The target was the regulator of G-protein signaling 1-like protein from octopus, possibly a single domain of it.

Target sequence: MANPKSWGQSFEFLIRSEDGVKLFKQYLKSQFCDENLDFWLAVENFRDNVDDDELAKQAGIIVKTYVSKKATRAVNLKAPNRERTVKAVEANAHRNVFDDAQKEIYDFMQRDPYVRFLKSEQYANACA

Starting nanobody, numbered sequentially along the chain: QVQLVESGGGLVQPGGSLRLSCAASGFTLNGGRVGWYRQAPGKQRELVARFVLRRYTKYADSVKGRFTISGDNAKNTVYLQMNSLKPEDTAVYYCNALERSYSRGFESDDYWGQGTQVTVSS

Predicted structure:
Amino acid sequence: MANPKSWGQSFEFLIRSEDGVKLFKQYLKSQFCDENLDFWLAVENFRDNVDDDELAKQAGIIVKTYVSKKATRAVNLKAPNRERTVKAVEANAHRNVFDDAQKEIYDFMQRDPYVRFLKSEQYANACA
Amino acid sequence: QVQLVESGGGLVQPGGSLRLSCAASGFTLNGGRVGWYRQAPGKQRELVARFVLRRYTKYADSVKGRFTISGDNAKNTVYLQMNSLKPEDTAVYYCNALERSYSRGFESDDYWGQGTQVTVSS
Repeated sequence: MANPKSWGQSFEFLIRSEDGVKLFKQYLKSQFCDENLDFWLAVENFRDNVDDDELAKQAGIIVKTYVSKKATRAVNLKAPNRERTVKAVEANAHRNVFDDAQKEIYDFMQRDPYVRFLKSEQYANACA
Repeated sequence: QVQLVESGGGLVQPGGSLRLSCAASGFTLNGGRVGWYRQAPGKQRELVARFVLRRYTKYADSVKGRFTISGDNAKNTVYLQMNSLKPEDTAVYYCNALERSYSRGFESDDYWGQGTQVTVSS
């Protein structure tokens, strides 16, 4: 059962809720900026579900989609972490290769779009 | 205190069906990684099915098309629907959950239930 008011208590409550993530993604999509959330979700799947023999391929897809300078849906990752992540994937695409990038994006979302989401009509309507 | 409790195991004939349940207390299952593993006598424990964030699923090749993982957020429970059961599905089935704390430096804890026996025999 969804508890929308709890999502306002912390970003962790929002991101740990299936319904919370669905609503947050709807909000981000309406603002044309859902790539950070999509990246975060993709890394969770990469860490937990991708087989060892698929790690290099799937990491490459994530880099091309979200992380490299030429990414099609580039996320709000600062240059040092972006460069370090790309190099780490090229060297050895291990299961935790995106952990630092994922953390930076989590912190970005918590500080910026999450705060705006809490002021949104979408969130207000969920709490009504 | 975190606790995982499996139920729903039993004896079934080949071709039959069972539904396993994994009920959690002390944390929310839909916010992390939850999975079913099995261990047959003399074999290593193997993944059967896994949810990540209730969005991503993975199935062992040997169960694809026959087993379905699902959940009920209101009951904080994850299920494994097992259809078209075969003798090689005989094993102890374990629920596993990984709880992550993203606000506390992304720490994680790995929890296991005690298991439920599934026996497929004529």

All structures and outcomes here were predicted by computer, and none was measured in an experiment.

## Step 1: R55D/S101H

The binder's R55, in CDR2, rested against target L41, while S101, in CDR3, only grazed target E12 and R16. With R55D/S101H, the nanobody was predicted to bind far worse, so the starting design remained the current lead.

No reliable bound structure emerged, leaving the new contacts unknown. Aspartate may have been unwelcome on a target face already rich in acidic residues, although the histidine could also have contributed.

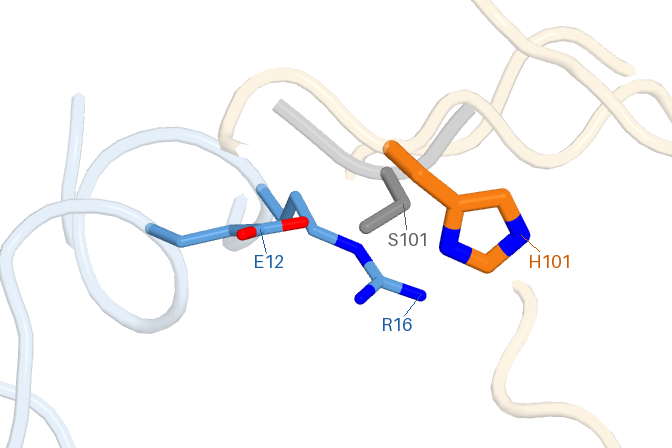
S101H near target E12 and R16, with the old side chain in gray, the new one in orange and target residues in blue. In every panel, a dashed line is a polar contact in that particular model; the text follows the consensus of the predictions, so the two can differ.

## Step 2: G31Q/Y56Q/S101N

In CDR1, the backbone of G31 hydrogen-bonded to that of target R16. Y56, in CDR2, lay against target L41 and N45, and S101 sat at the interface's edge. Replacing all three brought a large predicted loss.

The variant could not be placed with confidence. Glutamine would probably cover the target's leucine less well than a flat aromatic ring, and a long side chain at position 31 might crowd the close backbone approach.

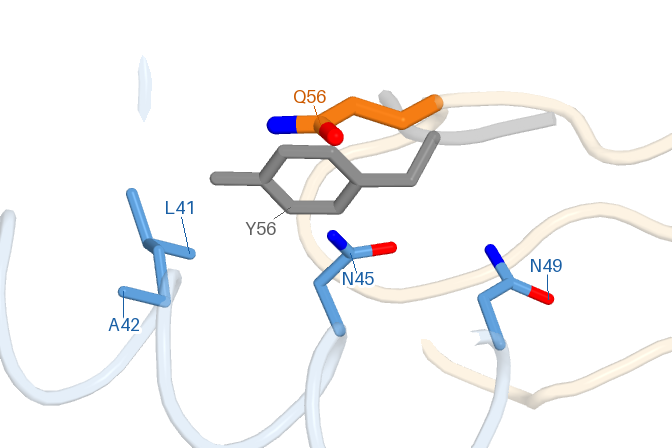
Y56Q, with the variant laid onto the earlier pose, beside target L41, A42, N45 and N49.

## Step 3: R54H/Y102D

R54, in CDR2, touched target E18. Y102, in CDR3, nestled among target I15, W40, E44 and Y106, hydrogen-bonding to E44 and, through its backbone, to E12. The pair of edits was expected to hurt badly.

There was no trustworthy pose to inspect, but Y102D was the likelier cause. It removed a large ring from a partly hydrophobic site and put a negative charge near two target glutamates.

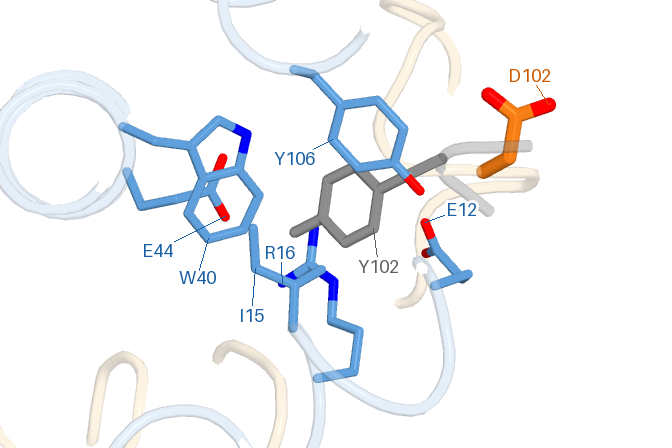
Y102D among target E12, I15, R16, W40, E44 and Y106.

## Step 4: G31A/Y56F

This step added a methyl group to G31, the backbone partner of target R16, and removed the hydroxyl from Y56, over target L41 and N45. Both edits were predicted to be tolerated, with no clear change, and the current lead stayed in place.

A31 leaned on target R16 instead of making the backbone hydrogen bond, while F56 kept the tyrosine's contacts. This suggested that the ring at position 56 mattered more than its hydroxyl.

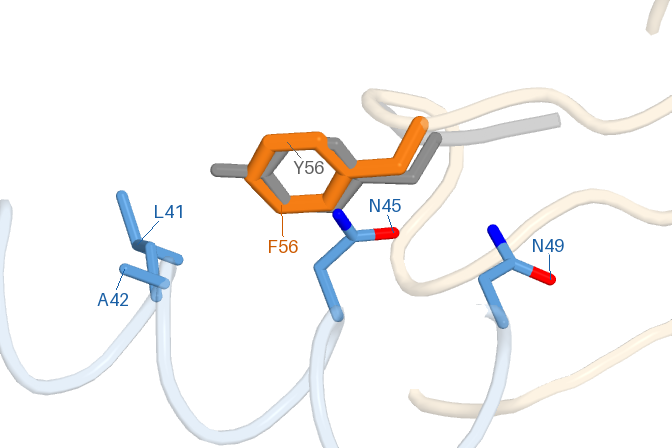
Y56F beside target L41, A42, N45 and N49.

## Step 5: Y56W/K58L

Y56 covered target L41 and N45. Nearby in CDR2, K58 lay along target N49, hydrogen-bonded to its backbone and formed a salt bridge with target D51. The predicted effect of Y56W/K58L was strongly negative.

No dependable complex was obtained. Leucine can supply neither of the lysine side chain's polar interactions, and tryptophan may have been too bulky, so either edit could explain the result.

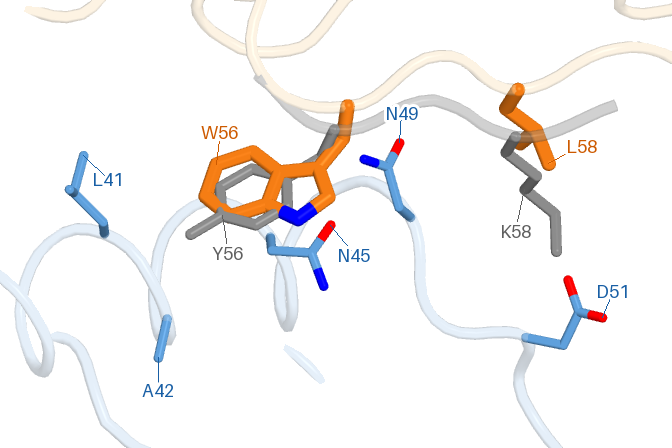
Y56W/K58L with target L41, N45, N49 and D51.

## Step 6: S101Y/S103A

Two CDR3 serines changed here: S101, which brushed target E12 and R16, and S103, which hydrogen-bonded to E12 through both backbone and side chain. The variant was predicted to bind about as well as the current lead and was not carried forward.

Y101 settled against target R16, and A103 retained the backbone bond to E12. Either the hydroxyl at 103 was dispensable or the new ring made up for it.

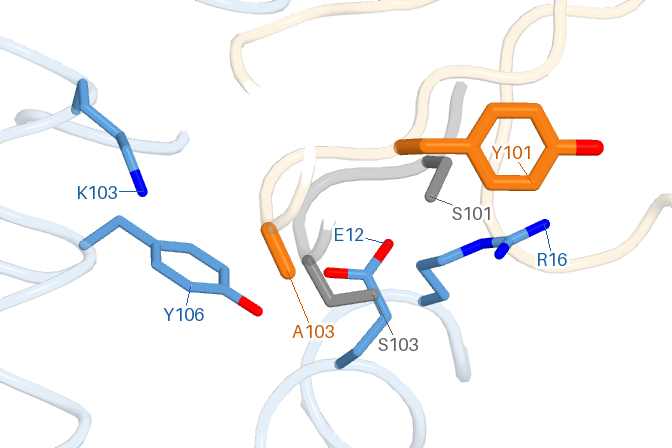
S101Y/S103A near target E12, R16, K103 and Y106.

## Step 7: R54G/Y56F/F106Y

R54 contacted target E18, Y56 covered target L41 and N45, and the binder's F106, in CDR3, lay against target K103. The predicted effect of the three edits was roughly neutral, and none was kept.

G54 scarcely reached E18, F56 preserved the ring's contacts, and the binder's new Y106 hydrogen-bonded to target W40 and touched Q102. Binder L53 also gained contact with target W40, while V52 lost target E44. The arginine at 54 thus seemed replaceable, though gains elsewhere may have masked a cost.

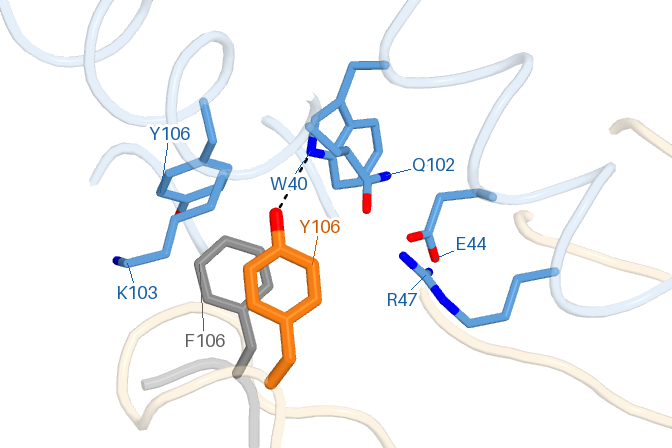
Binder edit F106Y with target W40, E44, R47, Q102, K103 and Y106.

## Step 8: R54Q/Y56W/R100H

R54 touched target E18, and Y56 touched target L41 and N45. R100, in CDR3, formed salt bridges with target E44 and D48 despite the nearby positive charge of R47, and its backbone hydrogen-bonded to target R16. This combination was predicted to be severely damaging.

The binder had no convincing placement. Histidine is shorter than arginine and mostly uncharged, so it probably could not sustain the salt bridges. Y56W, now present in two large losses, was also suspect.

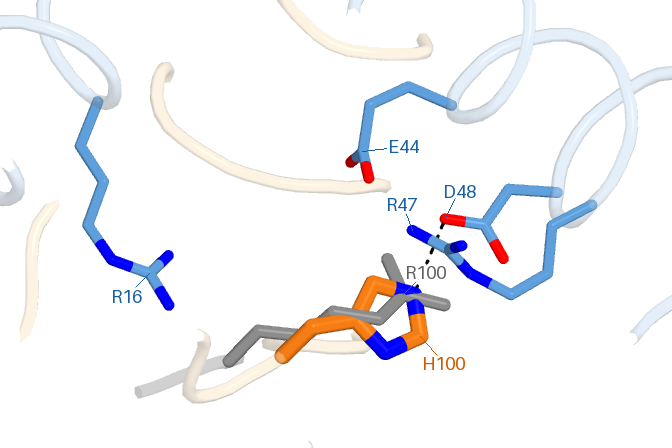
R100H near target R16, E44, R47 and D48.

## Step 9: N30Y/G31T/R100I

N30, in CDR1, skimmed target R16, S17 and E18. G31 bonded to the backbone of target R16, and R100 paired with target E44 and D48. The edited nanobody was predicted to bind much worse.

Its contacts could not be assigned reliably. Isoleucine offers no charge to the target's acidic pair, which is a plausible cause, and branched threonine may also have strained the backbone at position 31.

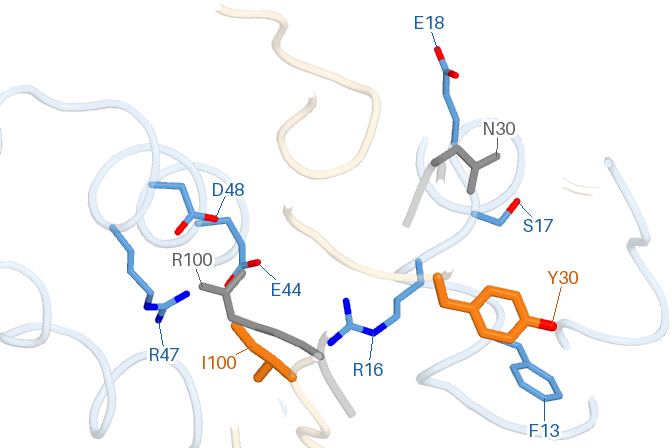
N30Y/R100I with target R16, S17, E18, E44, R47 and D48.

## Step 10: V52N/T57I/S101Y

In CDR2, V52 sat against target E44 and D48, and T57 just reached target N49. S101 made only glancing contact with target E12 and R16. A large predicted loss followed these edits, leaving the starting design as the current lead.

No credible pose was found. Because S101Y had been tolerated in step 6, suspicion fell on CDR2. Polar asparagine might fit the valine's space poorly, or isoleucine might alter the loop's shape.

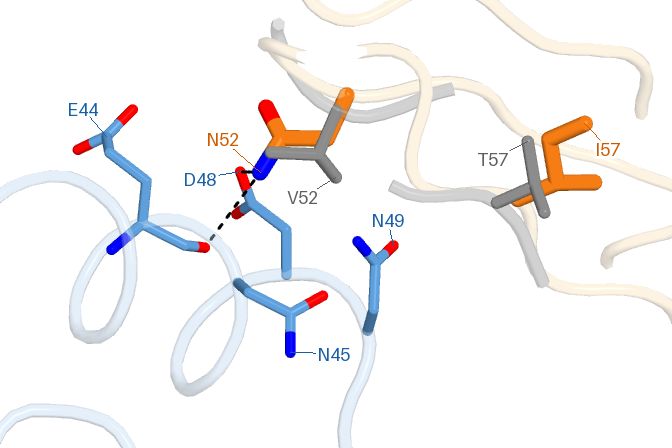
V52N/T57I beside target E44, N45, D48 and N49.

## Step 11: R55L/Y56F

The CDR2 neighbors R55 and Y56 both lay on target L41, with Y56 also touching N45. R55L/Y56F was predicted to bind better and became the current lead.

L55 and F56 kept those same partners, and binder L53 gained contact with target W40. Less polar side chains probably suited the hydrophobic surface around L41, since partly burying an arginine means stripping water from a charged residue. Y56F had appeared in two neutral variants, which pointed toward R55L, but neither edit was tested alone.

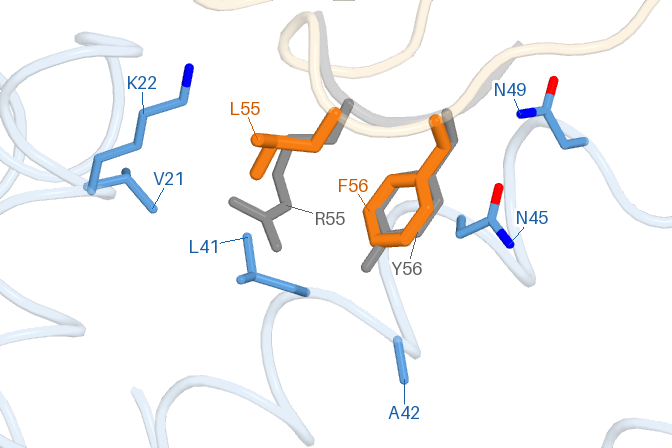
R55L/Y56F with target V21, K22, L41, A42, N45 and N49.

## Step 12: N30Y/E99P/F106Y

In the current lead, N30 lay against target S17 and E18 and hydrogen-bonded to the E18 backbone. In CDR3, E99 formed a salt bridge with target R16, and F106 touched target Q102 and K103. Together the edits gave a predicted gain, and all three were carried into the current lead.

The binder's Y106 now hydrogen-bonded to target R16 and E44 and rested against E44 and R47. Y30 only brushed R16, and P99 had no steady partner. Binder V52 gained contact with target N49, and L53 with target R16. The G31 backbone still bonded to R16, though no longer to its backbone. The salt bridges from binder R33 to target D48 and from R100 to target E44 disappeared.

The new tyrosine hydroxyl may have anchored CDR3 while proline restricted its flexibility. However, F106Y had made different contacts in the neutral step 7, so the gain could be credited only to the combination.

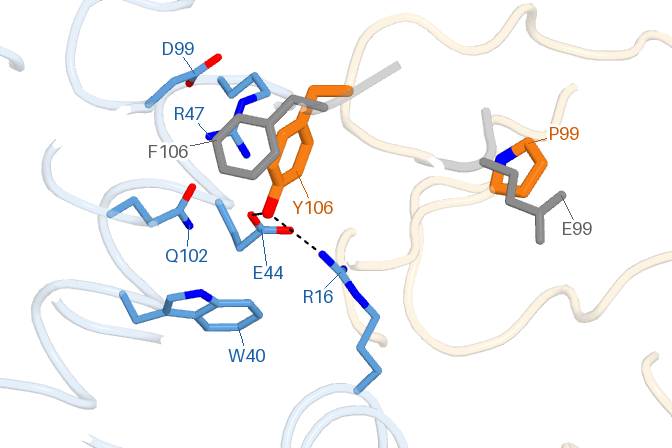
E99P/F106Y, with the old binder laid onto the new pose, near target R16, W40, E44, R47 and Q102.

## Step 13: Y30Q/R100Y/Y102E

Y30 grazed target R16, while R100 lay along R16 and paired with target D48. Y102 now rested on target Y106 and hydrogen-bonded to target K103 and D107, with its backbone still bonded to E12. These edits were expected to hurt greatly and were not kept.

Q30 remained peripheral. Y100 lay against target E12 and R16, hydrogen-bonding to E12, and E102 touched E12 and bonded to target S10. The binder's Y106 lost its packing against target E44 and R47 and leaned on R16 instead. Although binder R33 regained its salt bridge to D48, that apparently could not offset the loss of the CDR3 anchors.

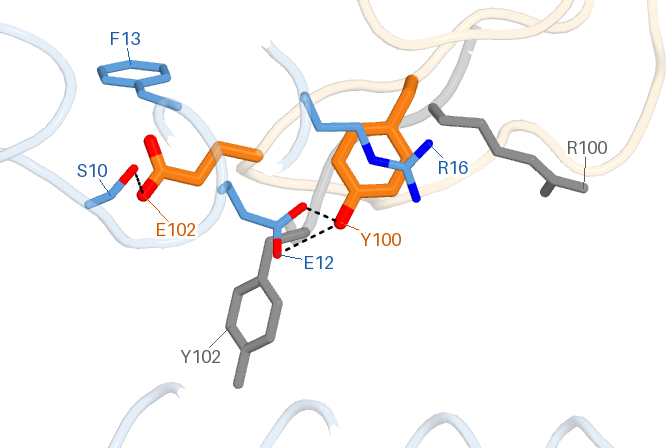
R100Y/Y102E, with the old binder laid onto the new pose, near target S10, E12, F13 and R16.

## Step 14: Y30P/R50K/L98H

R50, in CDR2, hydrogen-bonded to target N49. Y30 lightly touched target R16, and L98, in CDR3, hardly reached target D48. The variant was predicted to bind far worse than the current lead.

Its pose was too uncertain to read, and the modest old contacts did not explain so large a loss. Lysine may have fallen short of N49, or proline and histidine may have disturbed their loops.

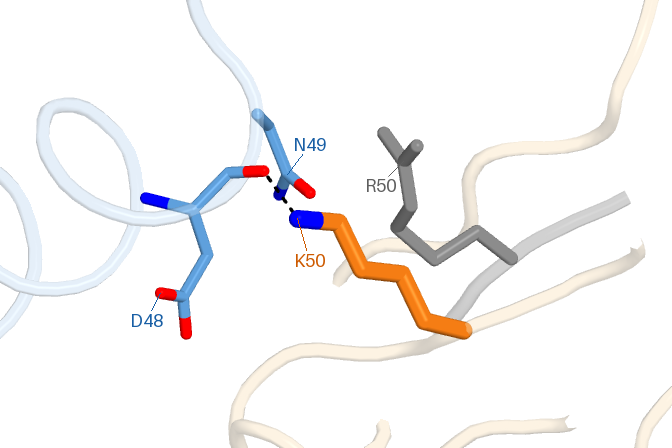
R50K beside target D48 and N49.

## Step 15: L55F/Y102D

By this point L55 lay against target E18 and V21, while Y102 engaged target E12, K103, Y106 and D107. L55F/Y102D was predicted to be highly damaging.

No reliable complex resulted. As in step 3, aspartate removed the ring at 102 and brought a negative charge into acidic surroundings, making it the likelier cause. Crowding by F55 could not be excluded.

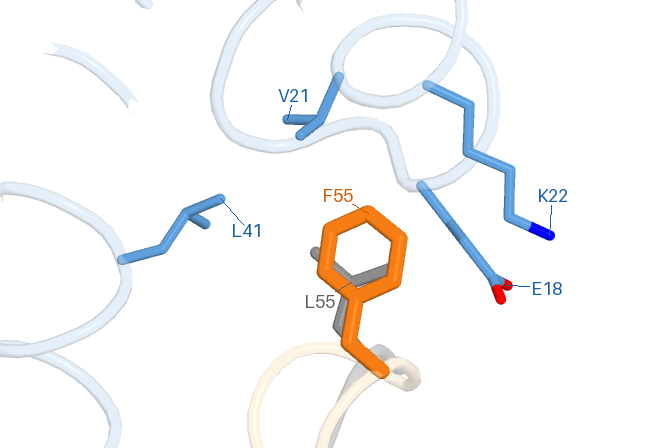
L55F with target E18, V21, K22 and L41.

## Step 16: R54H/R100F/S101A

In the current lead, R54 formed a salt bridge with target E18. R100 formed another with target D48 and lay along R16, and S101 skimmed target E12 and R16. The predicted effect of replacing them was sharply negative, so the current lead stood.

The new contacts could not be modelled with confidence. Removing two arginines probably weakened the charge match with the target, consistent with the large loss in every variant that replaced R100.

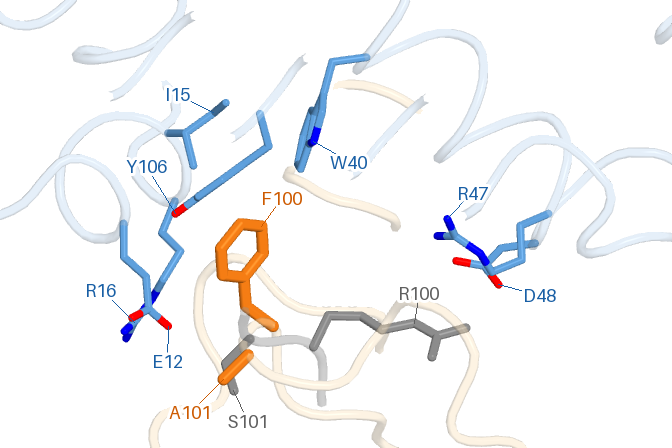
R100F/S101A near target E12, R16, W40, R47 and D48.

## The resulting design and what the target favored

The best design came from step 12 and carried N30Y/R55L/Y56F/E99P/F106Y. It was predicted to bind far better than the starting nanobody, with a confidently modelled interface.

Final sequence: QVQLVESGGGLVQPGGSLRLSCAASGFTLYGGRVGWYRQAPGKQRELVARFVLRLFTKYADSVKGRFTISGDNAKNTVYLQMNSLKPEDTAVYYCNALPRSYSRGYESDDYWGQGTQVTVSS

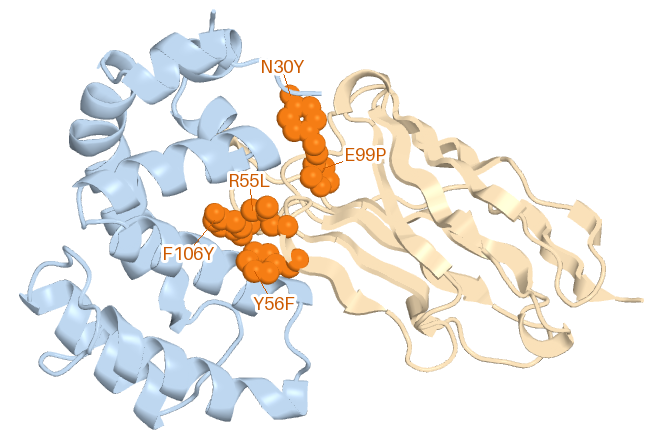
The final complex, with the target in pale blue, the binder in pale orange and side chains that differ from the start as orange spheres.

The predictions favored a binder that met this acidic face with well-placed positive charges: R100 at target D48, K58 at target D51 and, apparently less critically, R54 at target E18. They also favored nonpolar side chains across CDR2, with V52 against target D48 and N49, L53 against W40, L55 against V21 and F56 over L41.

In CDR3, the preferred design used tyrosines to combine packing with hydrogen bonds. Y102 sat by target K103, Y106 and D107, and the binder's Y106, accompanied by P99, sat by target R16, E44 and R47. A small residue at 31 next to target R16 and the bond from R50 to target N49 completed the pattern.

Because edits always came in groups, the warnings are inferences. The predictions argued most consistently against replacing R100 or putting an acidic residue at 102. More tentatively, they disfavored aspartate at 55, glutamine or tryptophan at 56, residues larger than alanine at 31, and giving up R50, V52 or K58.